The target is an HTH lysR-type domain-containing protein.

Target sequence: MALPPLNTLRVFEAAARHGSFVRAAQELHVTHGAVSRQIRQLEASLGVDLFERRNRAVFLTPAGDQLHAAATDAFEILTDSIDRIARRAMSSTLVVSCEPTLAMRWLIPRLSRFQARHPAIQVHLFAAGGPIDFARTGVDVALRRDDFAWPAHVHAAPICDEWIGPVHARQADIAARRRLLHTVTRPDAWQAWWRASSTARPRGRLPEARYEHFYLSLQAALAGQGTAIASKLMAGDDLKDGRLVAPEGFRRDGSGYYLLADAPIAPDSAAGAWLAWLREETAATLAD

Starting binder sequence: MKFIIEAPLSKNIKMEFIFYVNDDGSPNPSAPFEMRIVLNEEQSKELSKLNSKDIDDVFLEAEAKYEEAYEKYLEEKRKKRR

A model of the two together, with the target as the first chain:
Amino acid sequence: MALPPLNTLRVFEAAARHGSFVRAAQELHVTHGAVSRQIRQLEASLGVDLFERRNRAVFLTPAGDQLHAAATDAFEILTDSIDRIARRAMSSTLVVSCEPTLAMRWLIPRLSRFQARHPAIQVHLFAAGGPIDFARTGVDVALRRDDFAWPAHVHAAPICDEWIGPVHARQADIAARRRLLHTVTRPDAWQAWWRASSTARPRGRLPEARYEHFYLSLQAALAGQGTAIASKLMAGDDLKDGRLVAPEGFRRDGSGYYLLADAPIAPDSAAGAWLAWLREETAATLAD
Amino acid sequence: MKFIIEAPLSKNIKMEFIFYVNDDGSPNPSAPFEMRIVLNEEQSKELSKLNSKDIDDVFLEAEAKYEEAYEKYLEEKRKKRR
């Protein structure tokens, strides 16, 4: 494996992102000539052109496009790692991950309560789902449902069970209530409900609608367009406020929420404070 | 590829939304968006004054900005194919 000089890659990435050697030079606090020399050095090292000049503009070649995508990914990894190291040195910053729908519907509305209790801890929220690479992303802890397998070295602290149930708007009429709302990213939600409640799917042709993610299907239910299977955590505030109703209640579906980390979670750490707070807040939401 | 869209949740709080598009330009249904938010103590006080509508509104604004940026990207790509 042979890497070209790293500074040439740094200069290349800036020039490619801007589409301009002048703007890259401005960002990097160097001259246009320095940028041009670094690019020529990189191209010579690789034996191919990465830029072409057309009509007084600079464009990436196919090789340039390939290298730009790779360099962007590589520098993002390095930047995230450096940020994590710097935040650990400050000890006052906690980088947390949470699935986007749960973050928007449940966590973000409650974040001020955590920071009021722990004003010395600055929270950085990165909302993403699925597996987590702690080293690559710079995330300290991740709130996840156990709907995927994680590596054996990942530490998982339980938070609460998942509770699911059908919800619809208070104002929905009988026809709307019979319309089944589905989420493409959770295609088994209705089947999980029928299993958990020991009920059979109703026979006959029920109207159905499909939405790309759970946030949209909940919005459709709120608008009175049908019944969705909701997480009790995600629907909790709308249930409390009476905008949604759950006439059949909620059942455990066998899954649960965990706080994941790449090291043990010490109770007297920022991550430990976060875990304790999550347990309190989820218990409060689930008690309603 | 990805589009990074900033949108204001409130006066002093900006959210960064990341929309993923497959290499062929089609939407990525497995991870349609991600987001980032960073809060200091002052911004947390501001957050406590927001409701679910404010959170819905910032997402809708980000989605609209993404759609506009994506349409411009498609238009520039057509011009380059001459």

All structures and binding outcomes here are computed, and none comes from a laboratory measurement.

E75A: predicted binding holds steady versus the template, the best design so far, which is initially the starting binder. Position 75, in the binder's second helix, makes no lasting contact with the target as either glutamate or alanine. The template is unchanged.

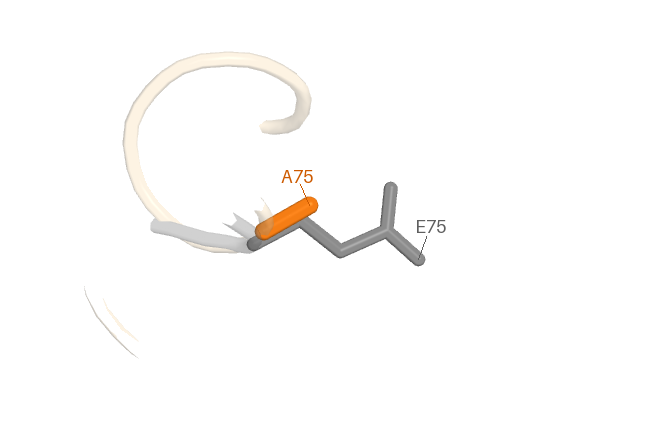
E75A, with no target residue near enough to draw; close-ups show old side chains in gray, new ones in orange and target residues in blue. Dashes in these pictures mark polar contacts in a single prediction; the text counts only contacts that most of the models share.

Predicted binding by the candidate with K2R, E34N, L47I and S48D trails that of the template, which stays. In the template, binder Glu34 in the third strand lies against target Ala128, while Leu47 in the first helix meets target Ile108 and Leu111. Binder Ser48 grazes target Ser112, and Lys2 has no stable partner. The candidate cannot be placed reliably on the target, so contacts cannot show which substitution is responsible.

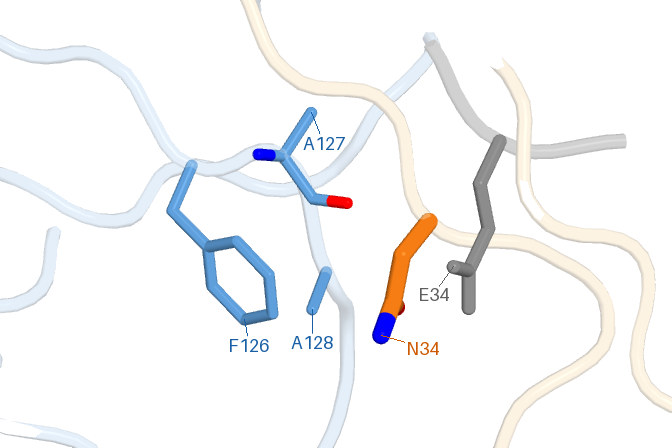
E34N beside target Phe126, Ala127 and Ala128.

With I37V, the binder likely ranks alongside the template, which is retained. Both residues at this third-strand position touch target Leu125 and form a backbone hydrogen bond with it. Valine is one carbon smaller but also suits a strand, which may be why the pairing survives.

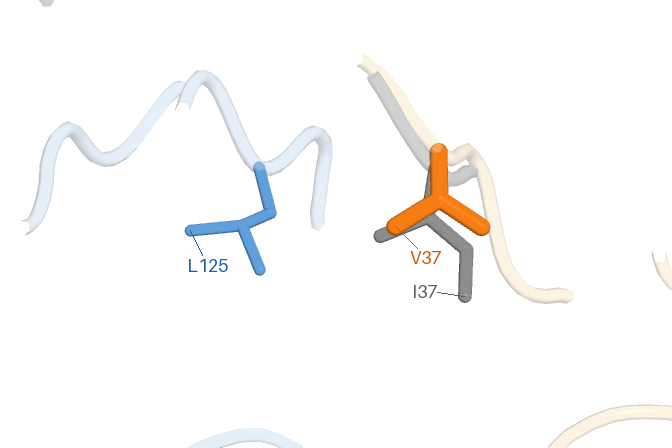
I37V beside target Leu125.

K2R alone likely makes the binder neither tighter nor looser, and it is set aside. This first-strand position keeps its positive charge and has no persistent target contact either way. K2R is therefore unlikely to explain the second candidate's decline by itself.

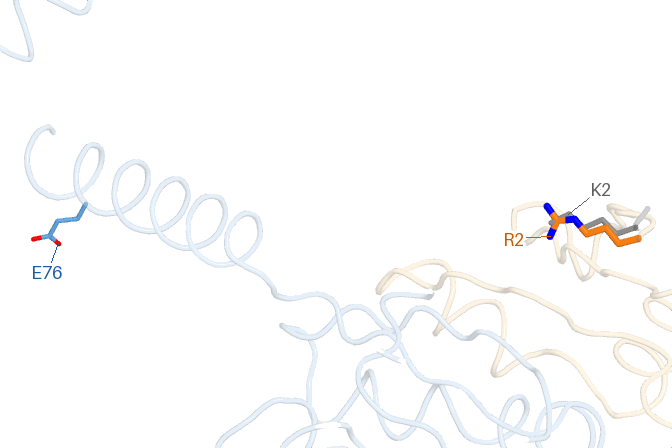
K2R near target Glu76.

P29I, V38D and I55Q: predicted binding deteriorates, and the template stands. The binder's loop residues Pro29 and Val38 originally brush target Thr185 and rest against His124, respectively, while Ile55 in the second helix covers target Met104 and Pro109. Putting polar groups at two hydrophobic contacts could be costly, but the candidate's placement is too uncertain to confirm this.

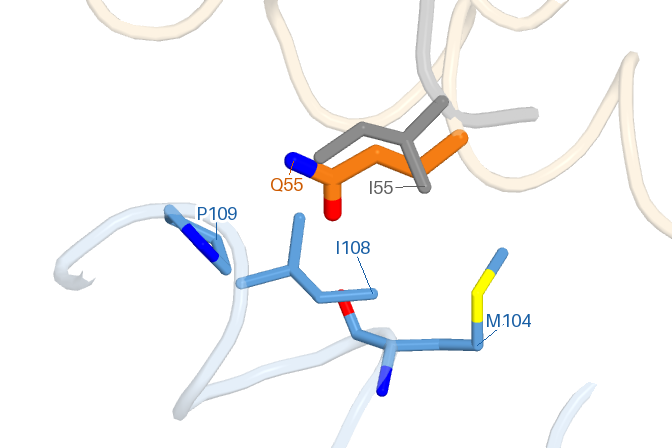
I55Q beside target Met104, Ile108 and Pro109.

Predicted binding by the M35F candidate surpasses that of the template. Binder Met35, in the third strand, touches target Met104, Ile108 and Ala127 and pairs with the Ala127 backbone. Phenylalanine keeps all this and also reaches target Pro100 and Ala103, suggesting that a broad, rigid ring fills this hydrophobic pocket better. Binder Arg36 also gains a salt bridge to target Asp80. This candidate becomes the template.

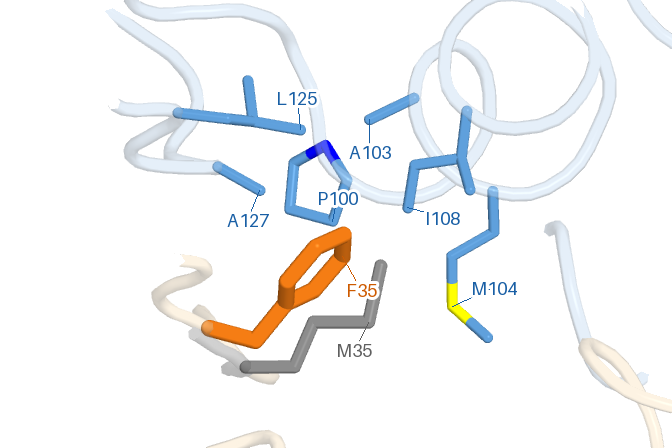
M35F among target Pro100, Ala103, Met104, Ile108, Leu125 and Ala127.

With K53R, the binder likely ranks level with the template, so Lys53 stays. The new arginine in the second helix just reaches target Arg243, a like charge with which lysine had no regular contact. The salt bridges from binder Lys2 and Arg36 to target Glu76 and Asp80 disappear, as does binder Ser52's hydrogen bond to Arg243, so these links appear dispensable.

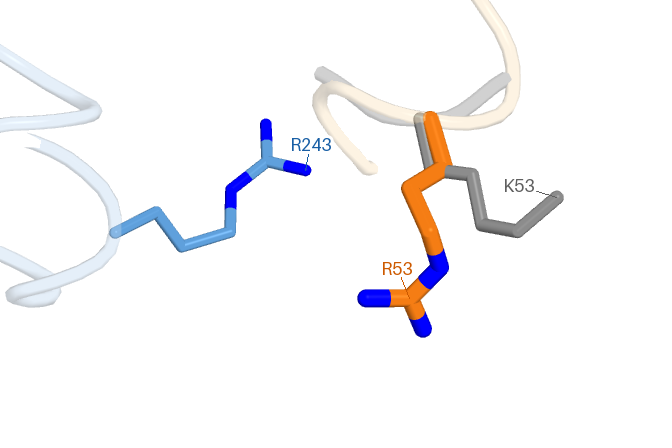
K53R near target Arg243.

M1K, I55V and L60M together likely leave binding neither tighter nor looser, and none is kept. Binder positions 1 and 60 make no sustained target contact before or after. Ile55 spans target Met104, Ile108 and Pro109, whereas the shorter valine reaches only Met104, a loss that seems tolerable in this combination.

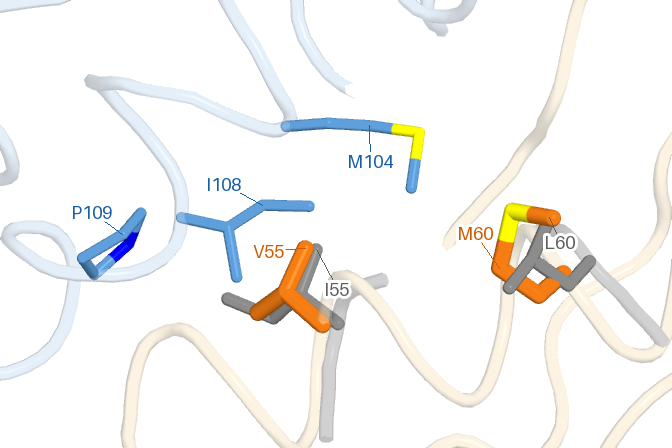
I55V and L60M, with target Met104, Ile108 and Pro109.

F35Y, I37V, S44I and S52A: predicted binding falls below that of the template, which is kept. Binder Tyr35 hydrogen-bonds to the backbone of target Pro100 and Met104 but loses Ala103. Val37 keeps only its backbone bond to target Leu125. In the first helix, Ile44 touches target Ser112 and Gln115 but gives up serine's hydrogen bond to Gln115. Ala52 likewise cannot bond to target Arg243, and binder Arg36 loses its salt bridge.

A hydroxyl in a hydrophobic pocket may not repay the cost of shedding its water, and the lost serine bonds may matter too. Their separate effects are unknown.

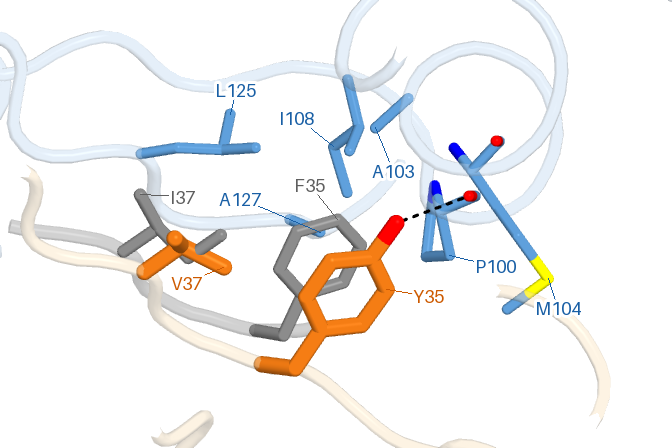
F35Y and I37V among target Pro100, Ala103, Met104, Ile108, Leu125 and Ala127.

Predicted binding by the S30K candidate resembles that of the template, which remains in place. Neither serine nor lysine in this binder loop engages the target consistently. Binder Arg36 loses its contact with target Phe126, at no evident cost.

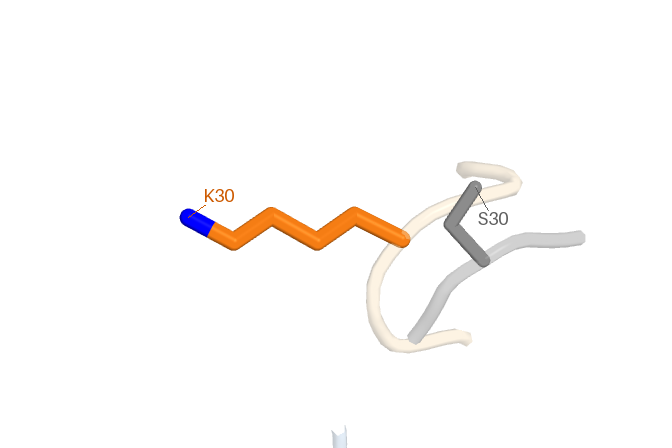
S30K, with no target residue close enough to draw.

With S30K, I37L and N51T, the binder likely ranks above the template. Loop positions 30 and 51 have no lasting target contacts before or after, and binder Ser52 loses its bond to target Arg243. Leu37 preserves isoleucine's interactions with target Leu125 and adds Ile108, perhaps because it branches farther from the backbone. Since S30K alone changed little, I37L is a plausible contributor, though it is not separated from N51T. All three enter the template.

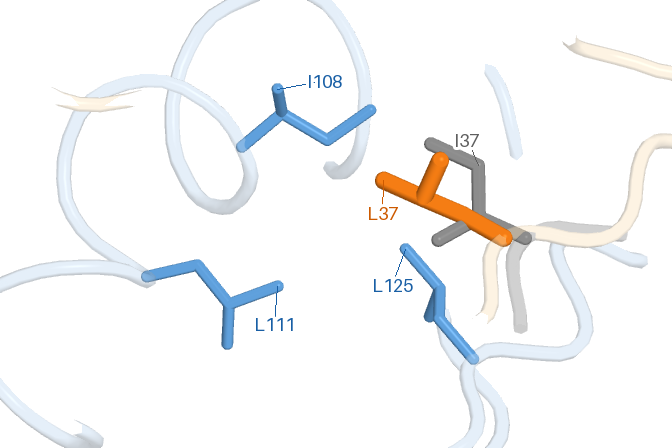
I37L beside target Ile108, Leu111 and Leu125.

P29E, F33Y, R36K and K53R together likely make a tighter binder than the template. In the third strand, Tyr33 retains phenylalanine's contacts with target Pro100 and His213 and adds hydrogen bonds to the side chain and backbone of target Thr101. Lys36 still lies against target Phe126 but lacks arginine's salt bridge to Asp80. Glu29, like proline, only skims target Thr185, and position 53 has no firm partner either way. Elsewhere, binder Glu63 meets target Leu216, and Phe35 loses Ala103.

The well-partnered tyrosine hydroxyl is an appealing explanation, but no candidate tests it alone. All four substitutions are carried forward.

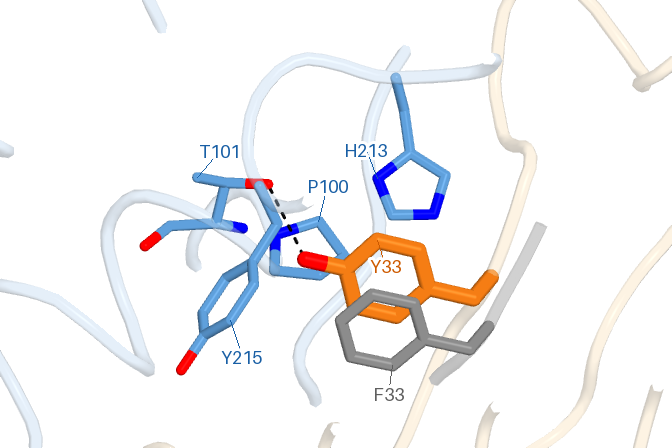
F33Y among target Pro100, Thr101, His213 and Tyr215.

E34D: predicted binding holds steady, and the template keeps Glu34. The shorter aspartate has the same charge and still rests against target Ala128, so this strand position does not seem to need the extra length.

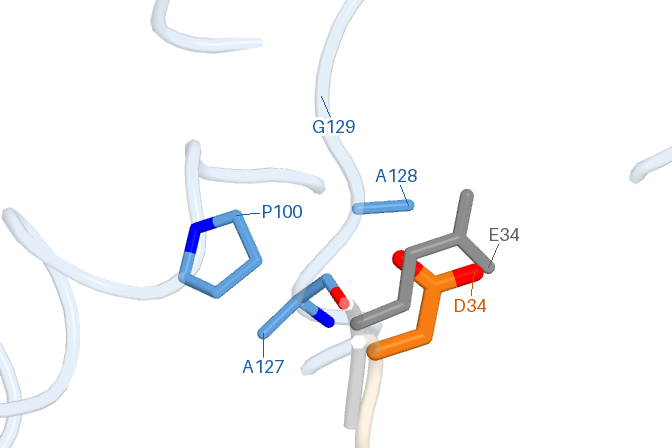
E34D near target Pro100, Ala127, Ala128 and Gly129.

Predicted binding by the L37A candidate trails that of the template, so Leu37 stays. Alanine keeps the backbone bond to target Leu125 but loses the side-chain contacts with Leu125 and Ile108. New contacts from binder Phe35 to target Ala103 and Leu125, and from Pro32 to Thr185, apparently do not compensate. Valine could stand in for isoleucine earlier, but a lone methyl group seems too small.

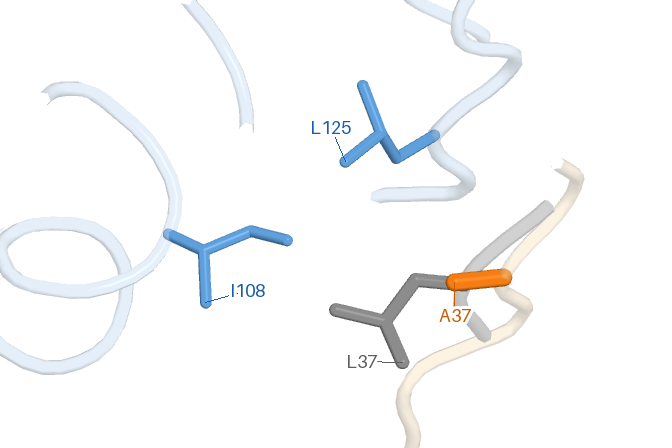
L37A beside target Ile108 and Leu125.

With E63Y, the binder likely ranks above the template. Glu63, in the binder's second helix, touches target Leu216 but holds a negative charge close to target Glu212. Tyrosine keeps the Leu216 contact and forms a hydrogen bond with Glu212. The gain probably comes from replacing repulsion with attraction, and this candidate becomes the template.

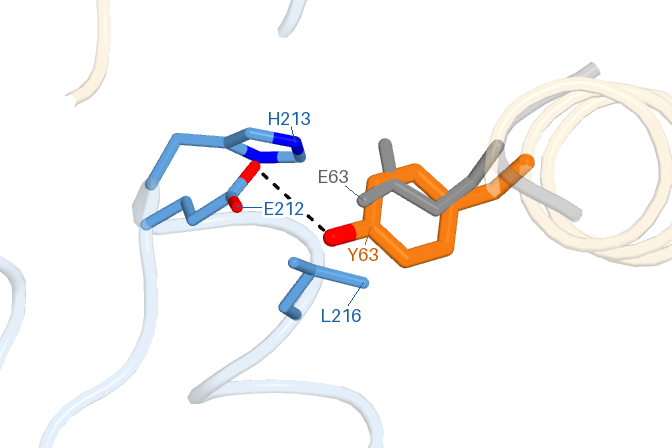
E63Y beside target Glu212, His213 and Leu216.

I55V likely makes the binder neither tighter nor looser, and the template keeps Ile55. Valine still reaches target Met104 and Ile108 but not Pro109. As in the earlier combination, this helical position appears to tolerate a slightly smaller hydrophobic side chain.

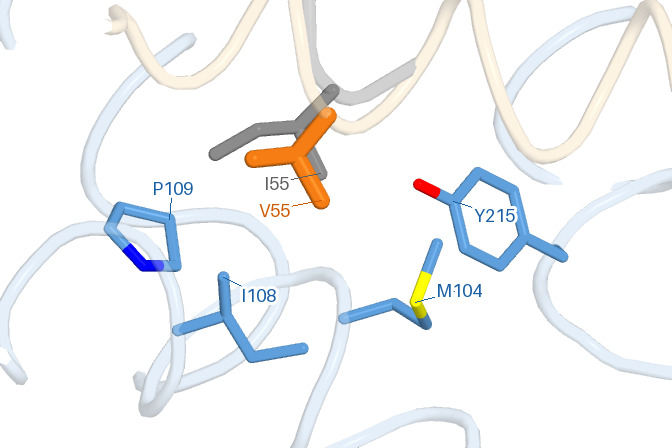
I55V among target Met104, Ile108, Pro109 and Tyr215.

The best design overall carries P29E, S30K, F33Y, M35F, R36K, I37L, N51T, K53R and E63Y. It is predicted to bind far better than the starting binder, and its interface is modelled with confidence.

Final sequence: MKFIIEAPLSKNIKMEFIFYVNDDGSPNEKAPYEFKLVLNEEQSKELSKLTSRDIDDVFLEAYAKYEEAYEKYLEEKRKKRR

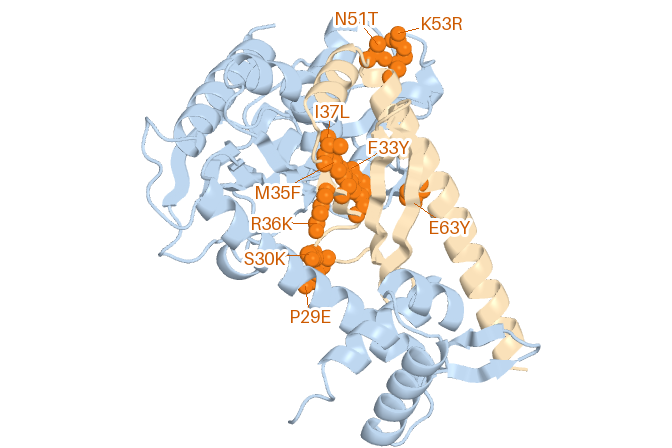
The final complex, with the target in pale blue, the binder in pale orange and side chains that differ from the start as orange spheres.

The predictions favor a binder strand that pairs with the backbone of target Leu125 and Ala127 and fills the adjacent hydrophobic surface. Phenylalanine at binder position 35 suits the pocket lined by target Pro100, Met104 and Ile108. Position 37 needs a branched hydrophobic side chain, with leucine in the best design. Binder Leu47 and Ile55 complete the cover over target Ile108, and valine is tolerated at 55.

Around this core, the favored design matches polar groups to partners. Binder Tyr63 bonds to target Glu212, Tyr33 to Thr101, and Ser44 to Gln115. Binder Asp56, never varied, forms a salt bridge with target Arg105 and hydrogen bonds with Tyr215 and Gln219, while binder Phe59 lies against target His213 and Tyr215.

The clearest things to avoid are alanine at binder position 37 and a negative charge at 63. Tyrosine at 35 and polar residues at 38 or 55 also warrant caution, although they appeared only within combinations. Single substitutions away from the interface brought no predicted gain.